# Side-chain substitutions in a nanobody designed against a Ner DNA-binding protein

The target was a bacterial Ner winged helix-turn-helix DNA-binding domain-containing protein.

Target sequence: MKEDWHPADIIAAIRKKGSTLSAISRSVGLNSSTLNNALSRRWPKGERIIADFLETTPEKIWPSRYINYQIQRKNISNIVLKK

Starting nanobody, numbered sequentially along the chain: EVQLVESGGGLVQPGGSLRLSCAASGRTDGVNLMAWFRQAPGQEREFVAGIKLIISKTLYADSVRGRFTNSRDNSKNTLYLQMNSLRAEDTAVYYCAASLSLRLSLVRRPDAMDYWGQGTLVTVSS

Structure prediction before any mutation:
């Protein structure tokens, strides 16, 4: 329902928590610029890294990227496929 | 793999001080949380203190707040636990633990830790 966070708002939220996108990227073994890709395109692993740092979920930051994923996960019912 | 080696345990009188060290080695890139847990005989492992490394944010169990301080030496990949005003109830095996998670809320949970040290015994007794 809500719009995705603007990339600037994501960057600002990270800085308010005392870090930078490049520092987070390095902290998980990626090149400094690699995590920027999550801002411009769907990348579930990168999105989860950012969301974990911000103590939230990728669905709250990028609702538009996860509408179909939420529907698929609910329809599967989590009995046969689990994480 | 990450190896964690604790040191600095020993016998100390009530009211005394002790400084524990946890040396991390191996593939330490990607370690984002480190914590101290302790276990007394017949008890479950209990969170003592933790740190989110990327932002140097520390958390403490209420029972040790104001008496224990986490710090680290960035040049040596070493986490320290300064324990002051020690009490008999602080007697336990102290474990260093590490997690790859960036989620600080997990630092208190033993089941969220990916690596554990072997432990160092702290005995507070007259």
């Amino acid at each position: 329902m809500k719009e995705d966070w603007h990339p600037a708002d994501i960057i600002a939220a990270i800085r308010k928590k005392g870090s930078t996108l490049s520092a987070i990227s390095r902290s998980v073994g990626l090149n400094s610029s690699t995590l920027n890709n999550a801002l411009s395109r769907r990348w579930p692993k990168g999105e989860r890294i950012i969301a974990d740092f911000l103590e939230t979920t990728p669905e709250k930051i990028w609702p538009s990227r996860y509408i179909n994923y939420q529907i698929q996960r609910k329809n599967i019912s989590n009995i046969v496929l689990k994480k | 793999e990450v190896q964690l080696v604790e040191s600095g345990g020993g016998l100390v009188q009530p009211g005394g001080s002790l400084r524990l060290s946890c040396a991390a080695s191996g593939r330490t890139d990607g370690v984002n949380l480190m914590a101290w847990f302790r276990q007394a005989p017949g008890q479950e492992r209990e969170f003592v203190a933790g740190i989110k490394l990327i932002i140097s944010k520390t958390l403490y169990a209420d029972s040790v707040r104001g008496r224990f301080t986490n710090s680290r030496d960035n040049s040596k990949n070493t986490l320290y636990l300064q324990m002051n005003s020690l009490r008999a109830e602080d007697t336990a095996v102290y474990y260093c633990a590490a997690s790859l998670s960036l989620r600080l809320s997990l630092v208190r949970r033993p089941d969220a830790m990916d690596y554990w040290g072997q432990g160092t015994l702290v005995t507070v007794s007259s």

All structures and outcomes described here came from computation, and none from measurement.

## 1. Leu104Lys

Leu104Lys, in CDR3 of the starting nanobody, was predicted to be deleterious. Leu104 had hydrogen-bonded through its backbone to target Glu55, whereas the lysine variant could not be placed reliably on the target. Lysine has the same backbone groups, so that bond alone did not explain the result.

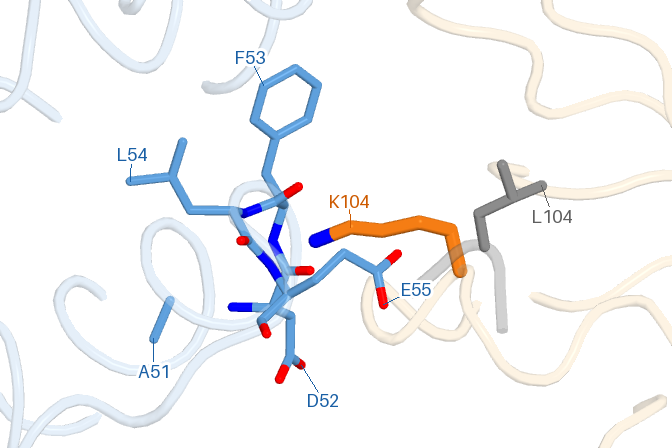
Leu104Lys overlaid on the earlier pose near target Asp52, Phe53 and Glu55, with the old side chain gray, the new one orange and target residues blue. Here and below, any dashes link polar atoms that lie close in one sampled model; the text counts only contacts that most of the models share.

## 2. Gly30Lys

Computed binding was essentially unchanged by Gly30Lys in CDR1. Glycine had grazed target Ser27, and lysine extended this marginal contact to Val28 and Gly29. The position apparently had room for a long, charged side chain but offered it no useful partner. The starting design remained the current lead.

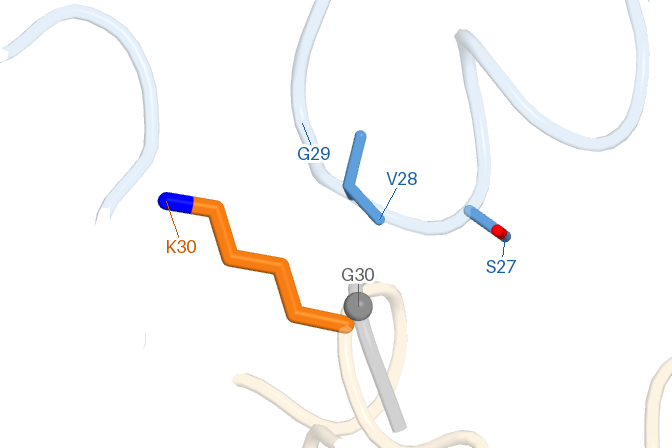
Gly30Lys beside target Ser27, Val28 and Gly29.

## 3. Ile54Ala

The CDR2 substitution Ile54Ala gave a poorer predicted binder. Isoleucine had rested against Ala23 and Ile24 in a target helix, and with alanine no dependable binding mode emerged. A methyl group was probably too small to cover this nonpolar patch.

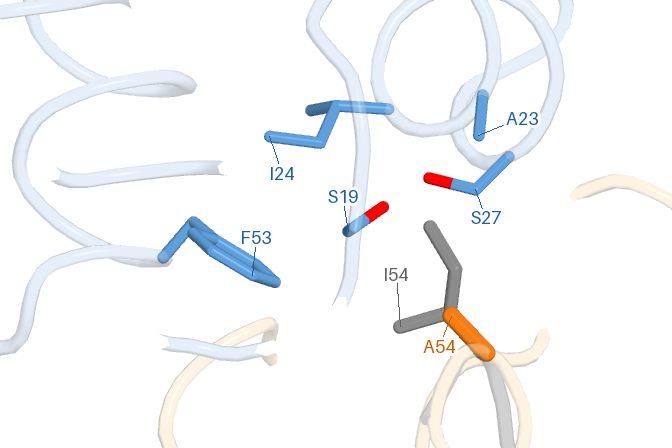
Ile54Ala overlaid on the earlier pose near target Ala23 and Ile24.

## 4. Asn32His

Asn32His, in CDR1, was predicted to be neutral. Asparagine had only brushed target Ser27 and Val28, while histidine lay against Ser27 and hydrogen-bonded to its backbone. The new bond may only have repaid the cost of removing water from the polar ring. The substitution was not retained.

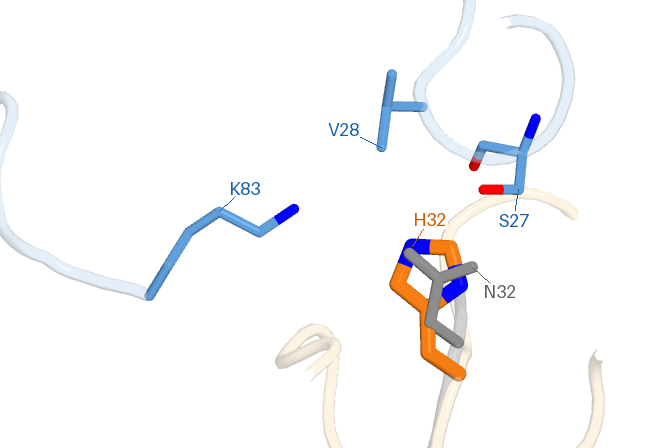
Asn32His beside target Ser27 and Val28.

## 5. Arg103Tyr

Arg103Tyr, in CDR3, was expected to reduce affinity. Arginine had formed salt bridges with target Asp52 and Glu55, lain along Glu55 and hydrogen-bonded to the backbone of Thr56. The tyrosine variant had no well-defined placement, plausibly because a neutral aromatic ring could not complement the acidic side chains.

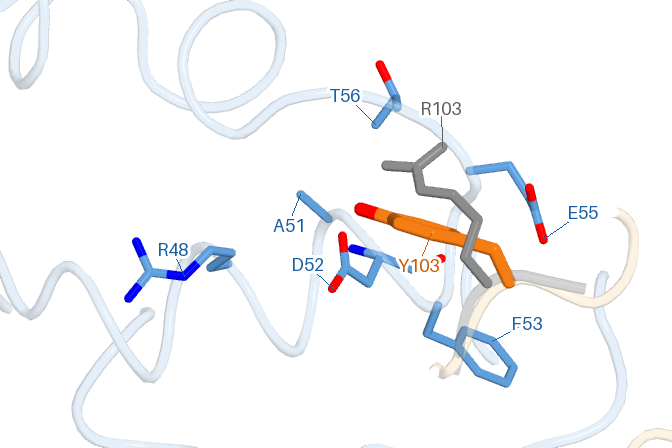
Arg103Tyr overlaid on the earlier pose near target Asp52, Glu55 and Thr56.

## 6. Asn32Ser

With Asn32Ser, the modelled interface deteriorated. Although asparagine had made only glancing contact with target Ser27 and Val28, the shorter serine left the geometry of the complex uncertain. Since the larger histidine had been tolerated, reach may have mattered at this CDR1 position.

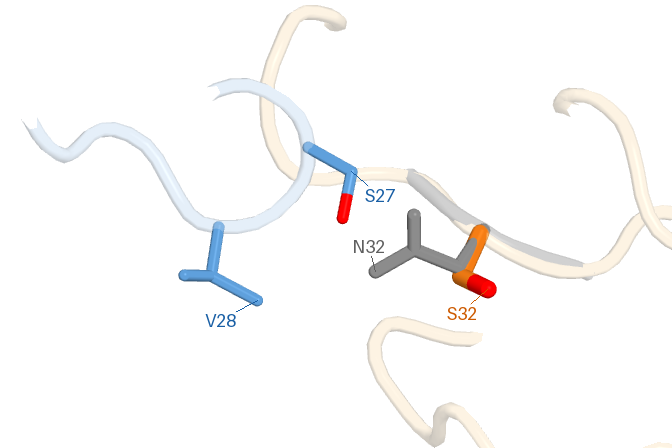
Asn32Ser overlaid on the earlier pose near target Ser27 and Val28.

## 7. Ile55Phe

Computed binding went down with Ile55Phe in CDR2. Isoleucine had fitted against target Gly18 and Phe53, but the variant found no convincing fit. Both side chains are hydrophobic, which suggested a problem of shape: a broad, rigid ring may not suit the space occupied by a branched aliphatic group.

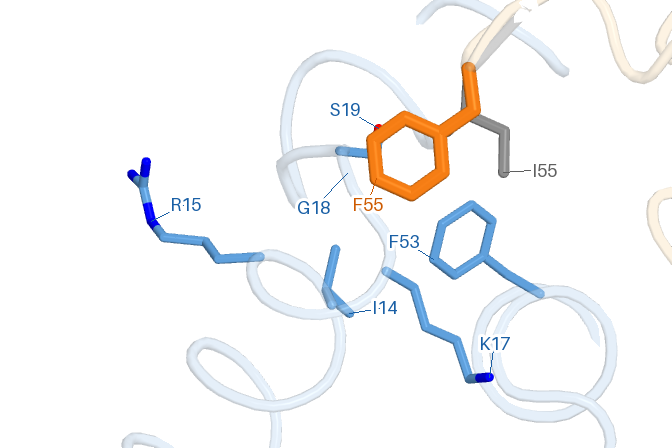
Ile55Phe overlaid on the earlier pose near target Gly18, Ser19 and Phe53.

## 8. Ser105Gln

Ser105Gln, in CDR3, was predicted to be deleterious. Serine had hydrogen-bonded to target Glu55, and with glutamine the nanobody's position became uncertain. Glutamine can also donate hydrogen bonds, but its longer chain probably put the donor at an unsuitable distance.

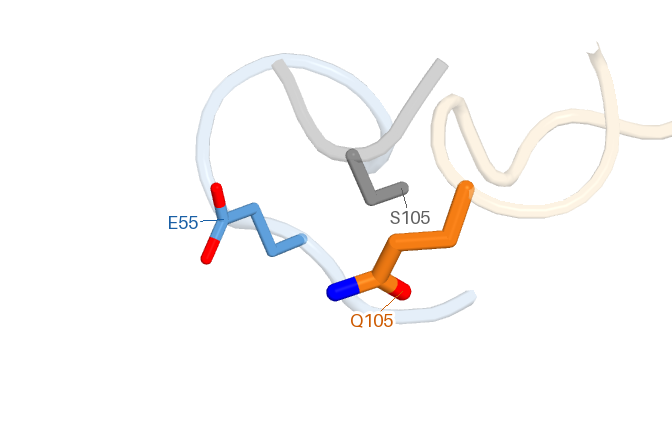
Ser105Gln beside target Glu55.

## 9. Ser105Tyr

The Ser105Tyr variant was a poorer predicted binder than the current lead. Tyrosine preserved a hydroxyl, the group through which serine had engaged target Glu55, yet yielded no trustworthy arrangement of the complex. The likely requirement was a hydroxyl close to the backbone, with little bulk around it.

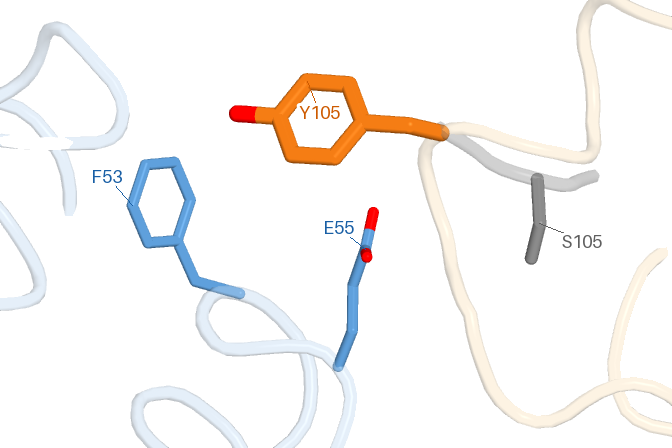
Ser105Tyr beside target Phe53 and Glu55.

## 10. Arg103Gly

The modelled interface deteriorated with Arg103Gly. The substitution removed the side chain that had paired with target Asp52 and Glu55 and reached Thr56, and the variant lacked a reliable binding mode. Loss of charge was the simplest explanation, although glycine may also have loosened CDR3.

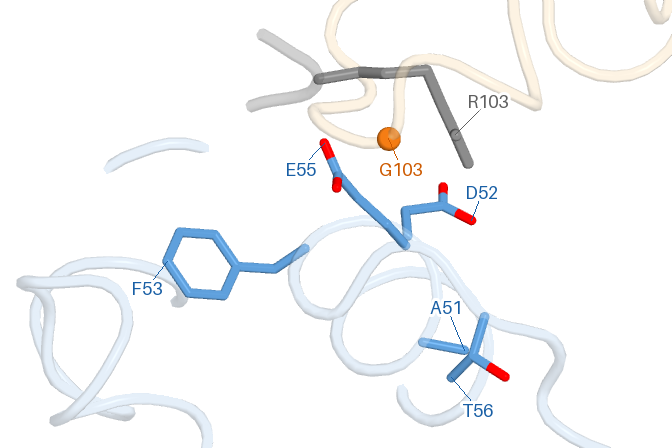
Arg103Gly beside target Asp52, Glu55 and Thr56.

## 11. Arg103His

Arg103His was expected to reduce affinity. Arginine's salt bridges to target Asp52 and Glu55 gave way to a poorly determined complex. Histidine is shorter and mostly uncharged at neutral pH, so this result, like those for tyrosine and glycine, pointed to a need for positive charge on a long side chain.

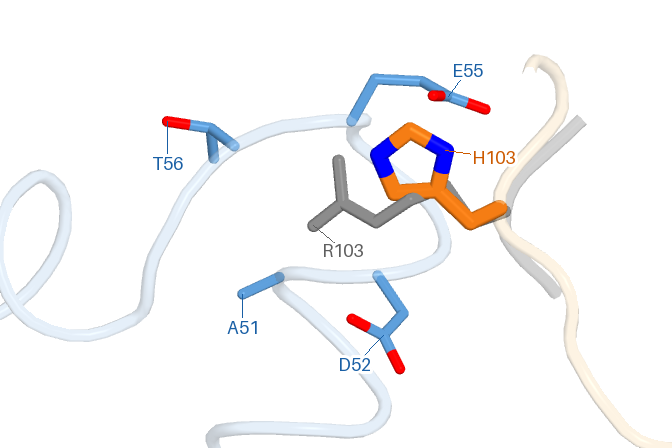
Arg103His overlaid on the earlier pose near target Asp52, Glu55 and Thr56.

## 12. Asn32Gln

Computed binding went up sharply with Asn32Gln. Where asparagine had merely skimmed target Ser27 and Val28, glutamine hydrogen-bonded to both the backbone and the side chain of Ser27. Elsewhere, binder Leu102 gained contact with target Ile49.

The extra methylene probably brought the amide, which both donates and accepts hydrogen bonds, within range. This reading fitted the other variants, since serine was shorter still and histidine had bonded only to the backbone. The variant became the current lead.

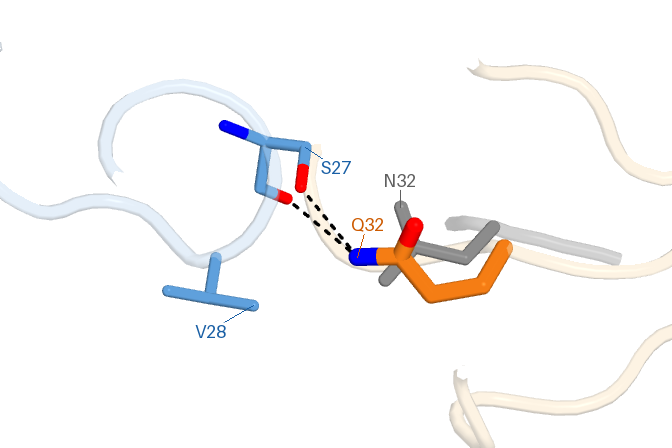
Asn32Gln beside target Ser27 and Val28.

## 13. Lys52Leu

Adding Lys52Leu in CDR2 was predicted to be beneficial. Lysine had hydrogen-bonded to the backbone of target Phe53 in the starting design, but in the current lead it simply leaned against that residue. Leucine kept this contact and presumably suited the aromatic ring better, having no charge to desolvate. Binder Leu102 lost its contacts with target Ile49 and Asp52, but the balance was favorable, and Leu52 was carried forward with Gln32.

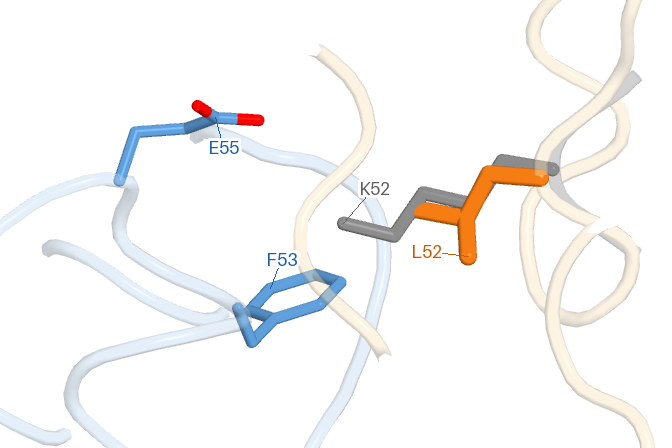
Lys52Leu beside target Phe53 and Glu55.

## 14. Ala112Gly

Ala112Gly, in CDR3, produced a far poorer predicted binder. Alanine had made no persistent contact with the target, yet the glycine variant could not be positioned with any certainty. The contacts did not explain this, though added flexibility might have disturbed the loop's conformation.

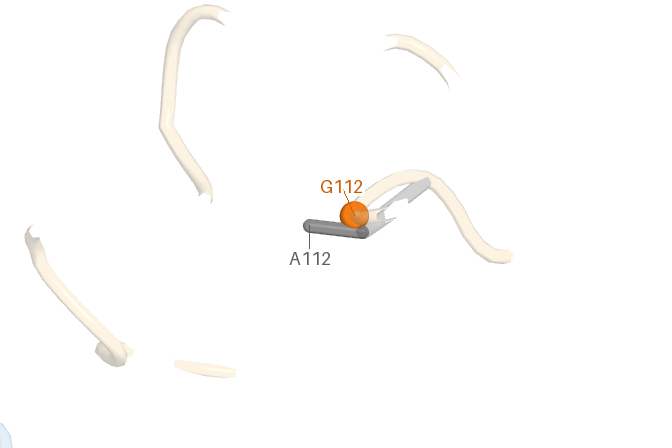
Ala112Gly overlaid on the earlier pose, with no target residue close enough to be drawn.

## 15. Leu102His

The CDR3 substitution Leu102His was expected to reduce affinity greatly. Leucine had sat against target Phe53, a residue also contacted by binder Leu52 and Ile55. With histidine the binding mode was unresolved, perhaps because a polar ring disrupted this hydrophobic cluster.

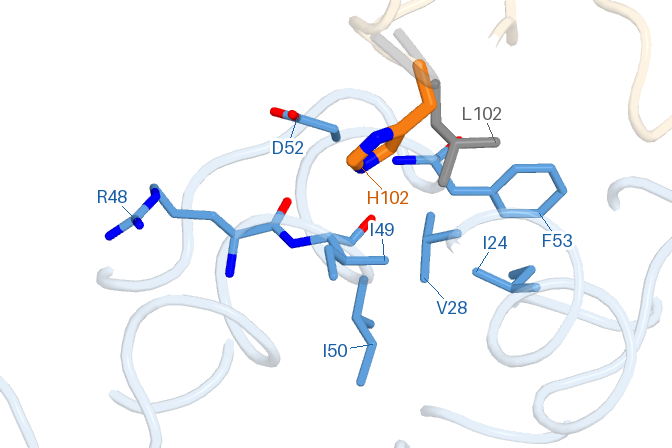
Leu102His overlaid on the earlier pose near target Ile49, Asp52 and Phe53.

## 16. Asp29Ile

The modelled interface improved with Asp29Ile in CDR1. Neither side chain did much directly: aspartate had lightly contacted target Ser27, and isoleucine just reached target Gly29. However, the neighboring binder residue Gly30 gained a backbone-to-backbone hydrogen bond with target Ser27, so the benefit may have come from an adjustment of the loop. Ile29 joined Gln32 and Leu52 in the current lead.

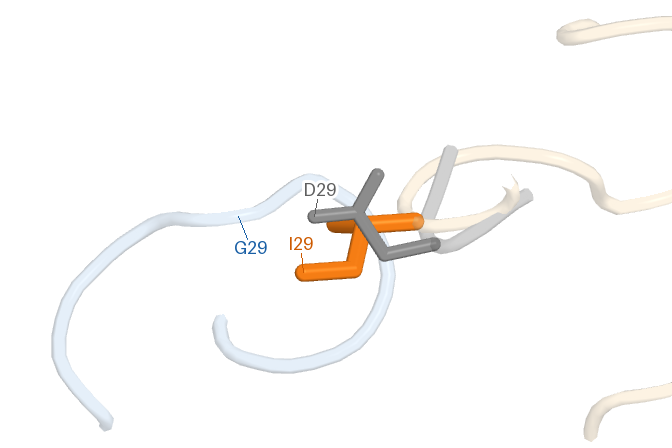
Asp29Ile beside target Gly29.

## 17. Ser105Leu

Computed binding went down steeply with Ser105Leu. In the current lead, serine had hydrogen-bonded to target Glu55 through both its backbone and its side chain, whereas leucine only pressed against the glutamate. The nanobody shifted, and its Leu104 also lost the backbone bond to Glu55. As with glutamine and tyrosine, a larger side chain seemed incompatible with the close approach of this loop.

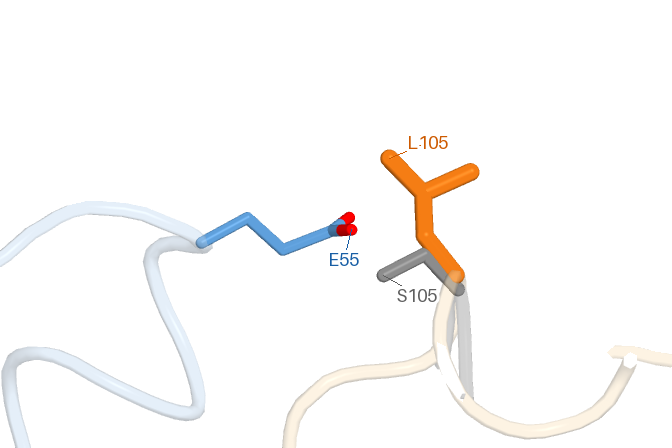
Ser105Leu beside target Glu55.

## 18. Leu102Arg

Leu102Arg was predicted to be strongly deleterious. In the current lead, leucine had contacted target Asp52 as well as Phe53. Arginine could in principle have paired with the aspartate, but no credible complex resulted. Together with the histidine variant, this suggested that the position needed nonpolar packing despite the nearby charge.

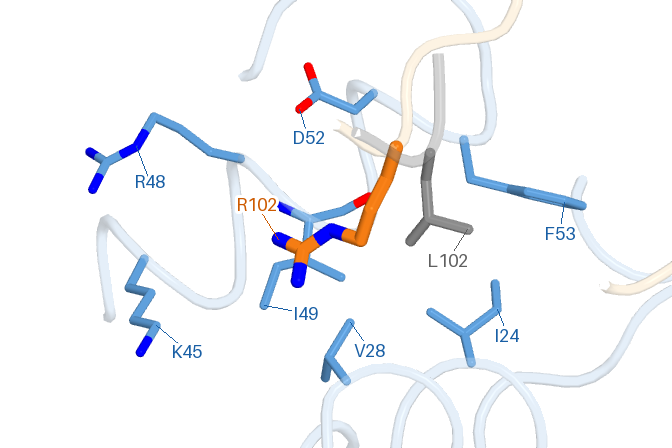
Leu102Arg overlaid on the earlier pose near target Ile49, Asp52 and Phe53.

## 19. Leu100Asn

Leu100Asn, in CDR3, left predicted affinity about the same. Neither residue made lasting contact with the target, consistent with a position that accepted polar and nonpolar side chains alike. The current lead was kept.

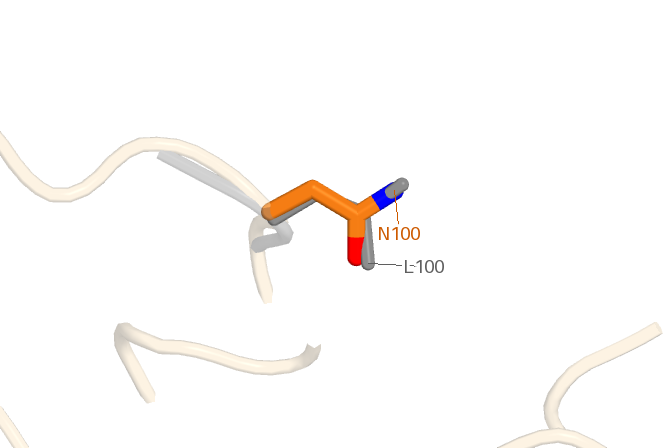
Leu100Asn, with no target residue close enough to be drawn.

## The final design and the target's preferences

The best design carried Asp29Ile/Asn32Gln/Lys52Leu. It was a far better predicted binder than the starting nanobody, and its interface was modelled with confidence.

Final sequence: EVQLVESGGGLVQPGGSLRLSCAASGRTIGVQLMAWFRQAPGQEREFVAGILLIISKTLYADSVRGRFTNSRDNSKNTLYLQMNSLRAEDTAVYYCAASLSLRLSLVRRPDAMDYWGQGTLVTVSS

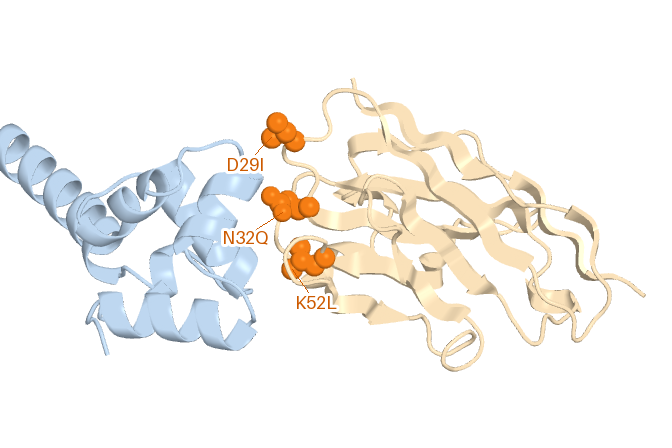
The whole final complex, with the target pale blue, the binder pale orange and the side chains of Asp29Ile/Asn32Gln/Lys52Leu as orange spheres.

The predictions favored a binder that matched three regions of the target. Around target Phe53, they favored aliphatic side chains, namely binder Leu52, Ile55 and Leu102, with binder Ile54 covering target Ala23 and Ile24. At target Asp52 and Glu55, they favored the long, cationic binder Arg103, while the small Ser105 and the backbone of Leu104 hydrogen-bonded to the glutamate. At target Ser27, they favored the reach and amide group of binder Gln32, supported by the Gly30 backbone bond that accompanied Ile29.

The changes to avoid in the binder, by the same predictions, were shortening residue 32 or 54, an aromatic ring at 55, a polar or charged group at 102, replacement of Arg103 and added bulk at 105. Lysine at 104 and glycine at 112 were also disfavored, so a side chain without a clear target contact was not necessarily free to change.